Mutations in a minibinder against a DUF4300 family protein

The target is a DUF4300 family protein from Trueperella pecoris.

Target sequence: MPHHHLHTRPLLGYRRLARPGGHLAALYRRRTDRPRPKLFETDRANFDVLYGRIPTTKDKDKAARVADVEKYLADHKVSYASGPASVISVCIHDTLDAEGYSFVGHTGVLVDIGDGILFVEKLAFDAPYRAVTFASRSELKDYLRSMYDDGPTMDYGSPLIFENGAPLH

Starting binder sequence: MDFDIEAFVDDDDDVLAIYESDDGIVLEFKTMDSAFKVFVKIAKSLARRSSGERTEHYLYENEDGTFTIVLYPFKRRRRR

Co-folded model of the target and the binder:
């Protein structure tokens, strides 16, 4: 049983971005009080479901954990707005308890711009929002892995990266 | 520079200022809703104009409750 302090370290991104999804949810919450593009309304409603612990196998196998997350989203009827923007969720594997779980450790918004993508994220509660371009989803995935993947030797699996309700390809 | 920043700001009265700084173009907003809307629109447009070069822009919440957009690497002076 690994003893890492994943559940005891909700600190600003000194090692990992500490707060799951909260920055996007706070932003979406402010926007749902007003007329807004439909782009963000459904994402806000889904955040509270994603903030909790998601039952996933303790097995590090990525495909098994993806299936568990997909089942959780289906069971809770999570939906995403159609459009040029999507929600990116970084799901952290939590194997500390007897049962396996995952939780959203970071979120951002991906916007297709034709020749690449724009990724909008808030790195910490007291940090600015940042909008950065990536040439591809693959480059964004590499970036997120560099921030959240502790490597293959840990007792927990690498993060799962979702675009809306499916694995980021 | 032939990029028209003012085209991305509606007749919205939340805009407090638009100016150039040593670091780039700065926009100031009264409310988060206006600031974020403009932030995403401008960042997307600038990214498309950068022809595959990485762009990086920021939206700040100021202590007085106003909001500041800083557009990097949008620079307009090259006489050095």
């Amino acid at each position: 049983m690994p003893h890492h302090h994943l559940h005891t370290r909700p600190l600003l991104g000194y090692r990992r971005l500490a707060r799951p999804g909260g920055h996007l949810a706070a932003l979406y919450r402010r926007r749902t009080d007003r007329p807004r593009p439909k782009l963000f309304e459904t994402d806000r409603a889904n955040f509270d479901v994603l903030y909790g612990r998601i039952p996933t196998t303790k097995d590090k196998d990525k495909a098994a954990r993806v299936a568990d997350v997909e089942k959780y989203l289906a069971d809770h009827k999570v939906s995403y707005a159609s459009g040029p923007a999507s929600v990116i969720s970084v799901c952290i594997h939590d194997t500390l308890d007897a049962e396996g779980y995952s939780f959203v450790g970071h979120t951002g918004v991906l916007v297709d711009i034709g020749d690449g993508i724009l990724f909008v994220e808030k790195l910490a509660f007291d940090a600015p929002y940042r909008a950065v371009t990536f040439a591809s989803r693959s480059e964004l995935k590499d970036y997120l892995r560099s921030m959240y993947d502790d490597g293959p030797t840990m007792d927990y699996g690498s993060p799962l990266i979702f675009e809306n309700g499916a694995p980021l390809h | 520079m032939d990029f028209d920043i003012e085209a991305f700001v509606d007749d919205d009265d939340d805009v407090l200022a638009i100016y150039e700084s040593d670091d780039g173009i700065v926009l100031e907003f009264k409310t988060m809703d206006s600031a974020f809307k403009v932030f995403v629109k401008i960042a997307k447009s600038l990214a498309r104009r950068s022809s595959g070069e990485r762009t990086e822009h920021y939206l700040y919440e100021n202590e007085d409750g106003t909001f500041t957009i800083v557009l990097y690497p949008f620079k307009r002076r090259r006489r050095r």

All structures and binding outcomes here come from prediction, and none has been measured.

(1) The first design changes E to L at position 56 of the binder's third strand, where the glutamate lies against target R130 and V132. In terms of predicted binding, the mutation makes the binder far inferior to the starting sequence, which remains the working design. No reliable pose emerges. Leucine could suit the valine, but an acid may be the better neighbor for the positively charged arginine.

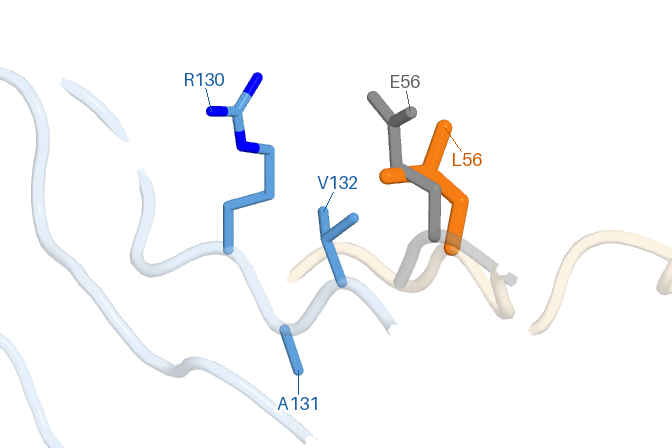
E to L at position 56 is overlaid on the earlier pose near R130, A131 and V132, with the old side chain gray, the new one orange and target residues blue. The close-ups each come from a single predicted structure, whose polar contacts are dashed; some don't hold up in repeat predictions, and the text doesn't count them.

(2) The same glutamate, beside target R130 and V132, is mutated from E to F at position 56. The predicted effect on binding is an impairment. The binder again cannot be placed with confidence. Since both aliphatic and aromatic replacements lose ground, the position probably prefers a polar or acidic side chain.

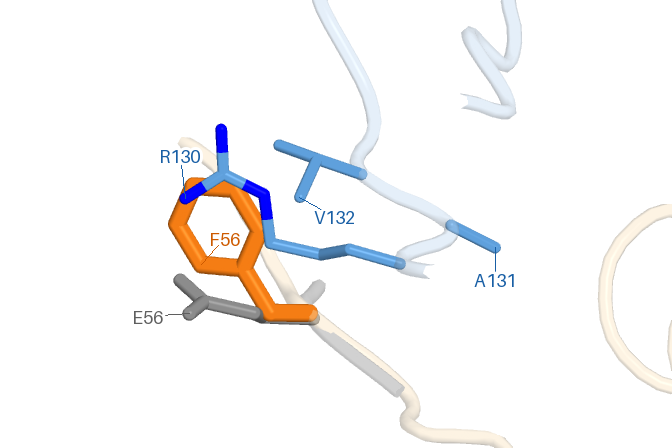
E to F at position 56 is overlaid on the earlier pose near target R130, A131 and V132.

(3) This design changes Y to E at position 58, where the third-strand tyrosine rests on target P128 and R130. Relative to the working design, it is predicted to bind much worse. Its pose is uncertain. A flat ring can lie against both proline and arginine, and a complementary charge apparently cannot replace that surface.

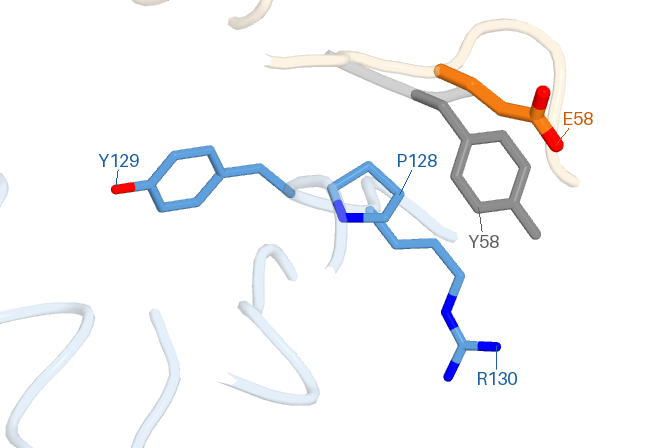
Y to E at position 58 is overlaid on the earlier pose near target P128, Y129 and R130.

(4) Farther along the strand, the mutation is Y to F at position 60, whose ring contacts target P128. In modelled binding, the result is inferior to the working design. No dependable pose is found. Only the hydroxyl is removed, and the starting contacts do not explain why it matters.

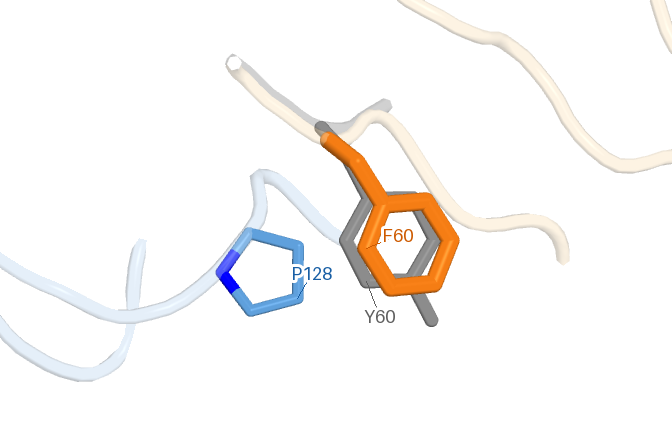
Y to F at position 60 is overlaid on the earlier pose near target P128.

(5) In the binder's first helix, V to Q at position 40 replaces a valine that only grazes target L118. The computed outcome is a probable impairment of binding. The complex has no well-defined arrangement. A longer, polar side chain may be poorly accommodated beside this hydrophobic patch.

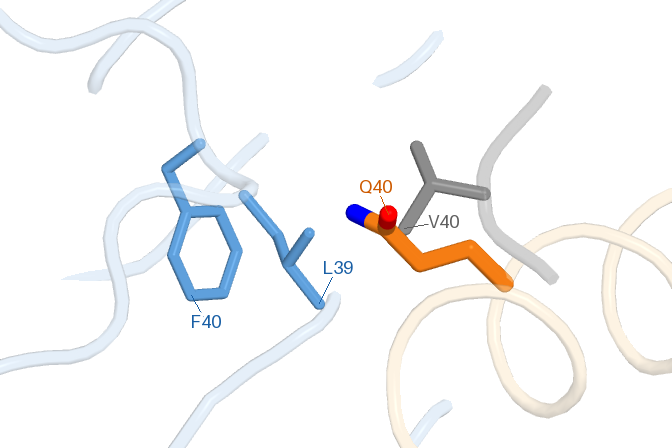
V to Q at position 40 is shown with target L39 and F40.

(6) The next design changes T to S at position 55, a third-strand residue hydrogen-bonded through the backbone to target T133. It is predicted to bind about as well as the working design and is not carried forward. Serine keeps the bonding to T133, while the pose shifts and binder E28 meets target R19. The threonine methyl seems dispensable, as suits a contact that depends on the main chain.

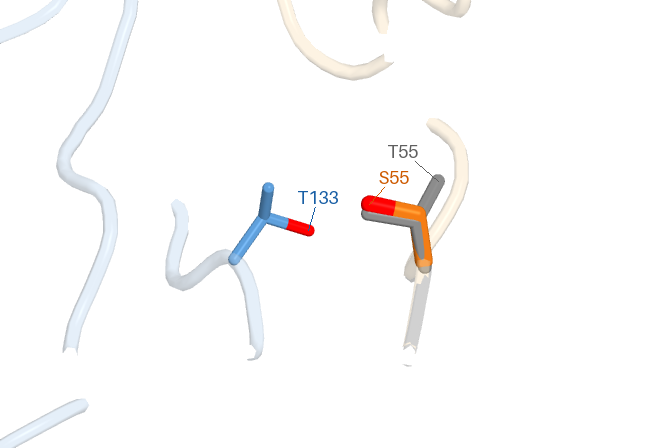
T to S at position 55 is shown with target T133, the old binder overlaid on the new pose.

(7) In the loop before that strand, R to L at position 54 replaces an arginine that touches target V132 and sits near the like charge of target R130. For binding the target, the prediction ranks this design below the working design. It yields no trustworthy pose. Removing a possible repulsion is not enough, perhaps because this loop needs a long, polar side chain.

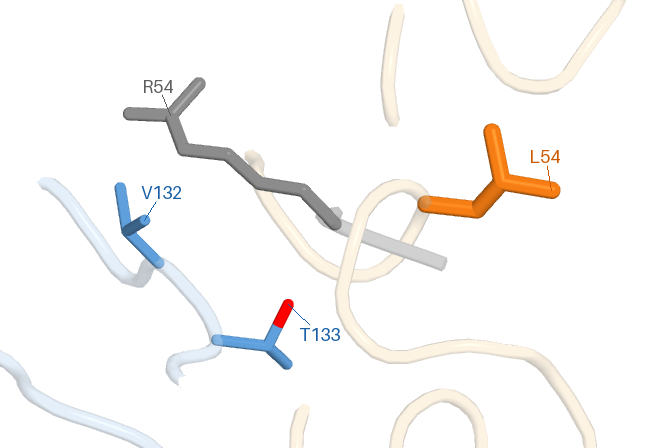
R to L at position 54 is overlaid on the earlier pose near target V132 and T133.

(8) The mutation M to R at position 32 alters a first-helix residue in light contact with target Y129. The predicted effect on binding is a large impairment. The binder finds no convincing placement. A positive charge may be unwelcome next to this aromatic surface and the nearby target R30.

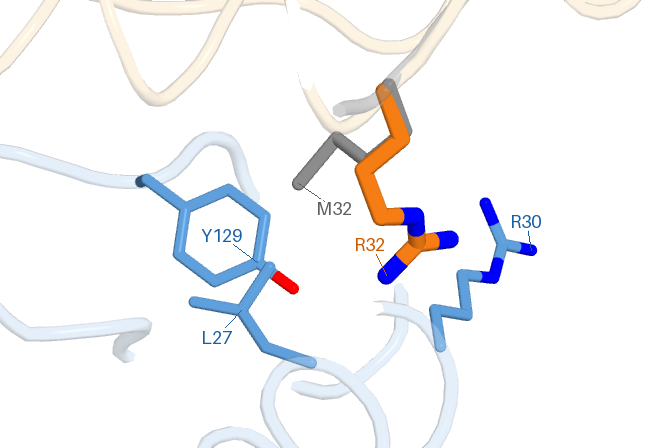
M to R at position 32 is overlaid on the earlier pose near target L27, R30 and Y129.

(9) This design changes H to T at position 57, which pairs backbone to backbone with target A131. It is predicted to bind better and becomes the working design. The A131 hydrogen bond persists in a shifted pose. Binder R54 leaves the vicinity of target R130 and forms a salt bridge with target E139, binder Y72 meets target R15, and binder E56 loses its contact with R130. Threonine is β-branched and favors strands, so it may steady the paired edge, although the shift makes the cause hard to isolate.

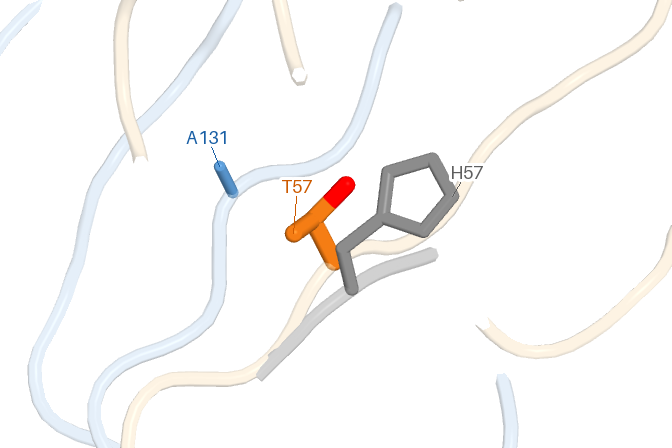
H to T at position 57 is shown with target A131, the old binder overlaid on the new pose.

(10) The mutation D to A at position 64 replaces a loop aspartate that forms a salt bridge with target R19. In predicted binding, the result is on par with the working design, and it is not retained. Alanine makes no lasting contact with the target. The bridge presumably contributes little, as is common for ion pairs exposed to water.

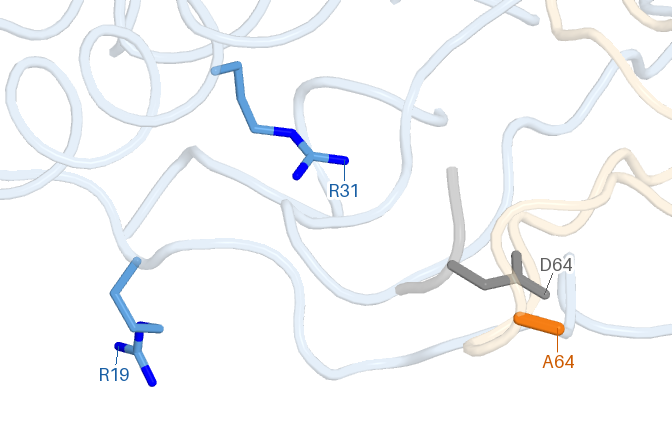
D to A at position 64 is shown with target R19 and R31.

(11) In the first helix, F to Y at position 39 alters a ring that lies against target Y129, R130 and A131. The modelled effect on binding is an impairment. The pose shifts, and the tyrosine touches L118 and A131 instead. Binder A47 reaches target I113 and binder E56 forms a salt bridge with R130, but binder R54, Y58 and Y72 lose target E139, Y14 and R15, respectively. The added hydroxyl probably fits poorly in this enclosed site and displaces the ring.

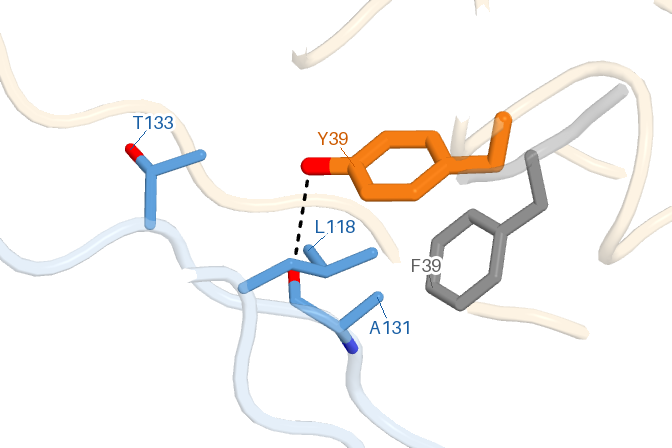
F to Y at position 39 is shown with target L118, A131 and T133, the old binder overlaid on the new pose.

(12) This design changes Y to I at position 58. In the working design, that tyrosine hydrogen-bonds to the backbone of target L12 and G13 and contacts Y14, P128 and R130. The mutant is predicted to bind much worse. Its placement is unresolved. Hydrophobicity and strand preference appear insufficient without the tyrosine's reach, flat face and hydroxyl.

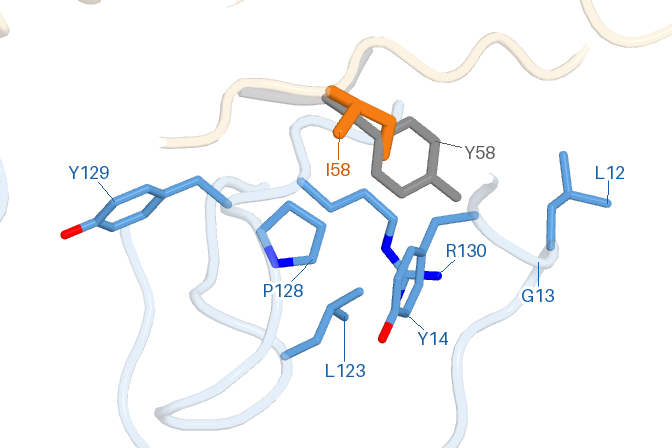
Y to I at position 58 is overlaid on the earlier pose near target L12, G13, Y14, P128 and R130.

(13) The mutation K to L at position 44 replaces a first-helix lysine that leans on target I113. In terms of predicted binding, it makes the binder far superior and is carried forward alongside T57. The pose shifts, with the leucine settling against target V111 and L118 and binder R48 contacting I113. Binder R54 gives up its bridge to target E139 and again lies near R130. The gain likely comes from matching an aliphatic patch with a nonpolar side chain, and it suggests that the bridge is not essential.

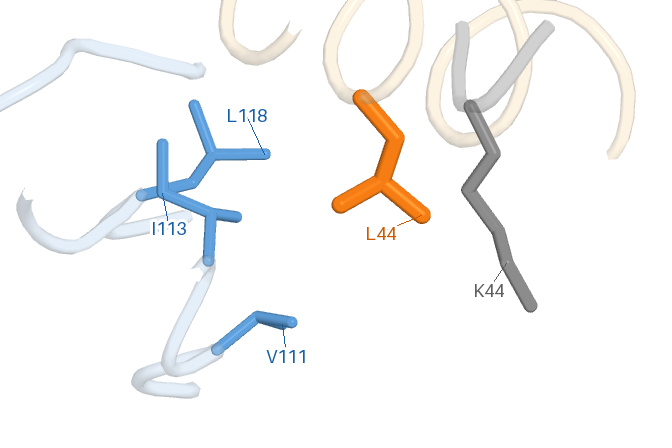
K to L at position 44 is shown with target V111, I113 and L118.

(14) The next design changes M to F at position 32, where the methionine now rests on target Y129. The predicted effect on binding is a wash, so methionine stays. Phenylalanine keeps the Y129 contact in a shifted pose. Taken with the arginine result, this suggests a site that accepts nonpolar side chains of differing shape.

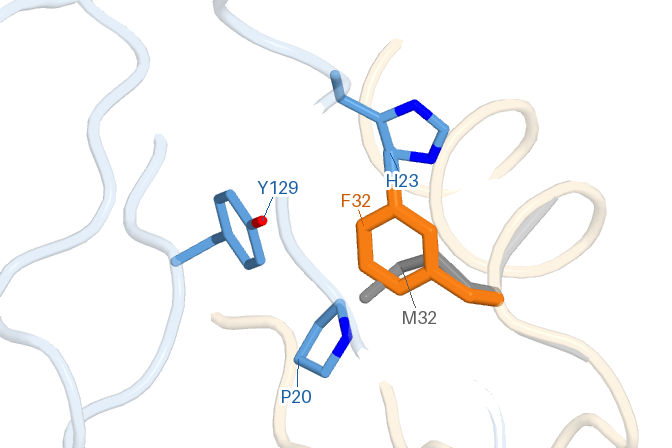
M to F at position 32 is shown with target P20, H23 and Y129, the old binder overlaid on the new pose.

(15) This design changes Y to K at position 58, where the tyrosine currently contacts target P128 and R130. Relative to the working design, it is predicted to bind worse and is set aside. Lysine still touches both residues, while the pose shifts, binder E56 regains R130 and binder R54 moves away from it. A long, flexible chain may only partly mimic the ring, whose absence is common to every replacement tried here.

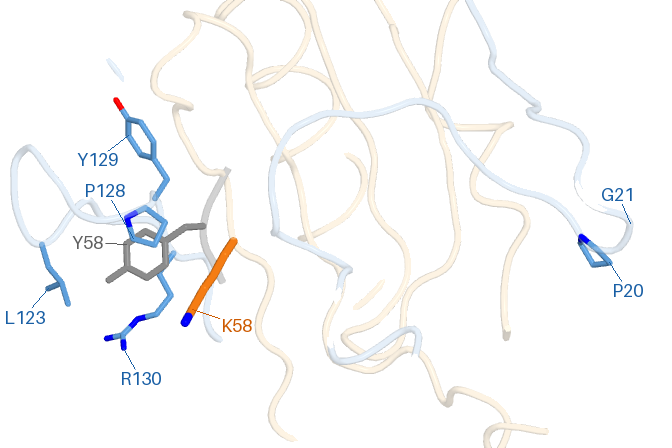
Y to K at position 58 is shown with target L123, P128, Y129 and R130.

The best design overall is design 13, carrying H to T at position 57 and K to L at position 44. It is predicted to bind far better than the starting binder, and its interface is modelled with confidence.

Final binder sequence: MDFDIEAFVDDDDDVLAIYESDDGIVLEFKTMDSAFKVFVKIALSLARRSSGERTETYLYENEDGTFTIVLYPFKRRRRR

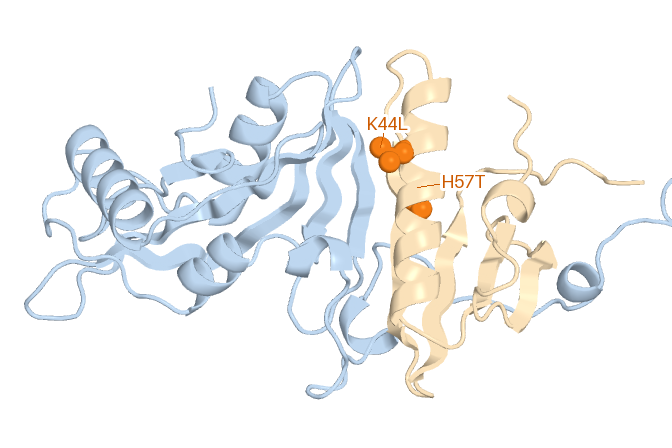
The final complex shows the target in pale blue and the binder in pale orange, with side chains that differ from the start as orange spheres.

The predictions favor a binder that pairs a strand with the target and covers the adjoining hydrophobic surface with a helix. Binder positions 55, 57 and 59 bond through the backbone to target T133, A131 and Y129. Threonine or serine serves at 55, and threonine is preferred to histidine at 57. Alongside them, the predictions favor tyrosine at 58 and 60 over target P128, glutamate at 56 and arginine at 54 beside target V132.

On the helix, the preference is for nonpolar side chains: leucine at 44 against target V111 and L118, phenylalanine at 39 against Y129 to A131, and methionine or phenylalanine at 32 against Y129. Binder F36 and A43 add to this face but are not varied. The changes to avoid are arginine at 32, tyrosine at 39, glutamine at 40, hydrophobic replacements at 54 and 56, and loss of the ring at 58 or the hydroxyl at 60. Peripheral salt bridges appear to matter less to predicted binding than strand pairing and well-matched nonpolar contact.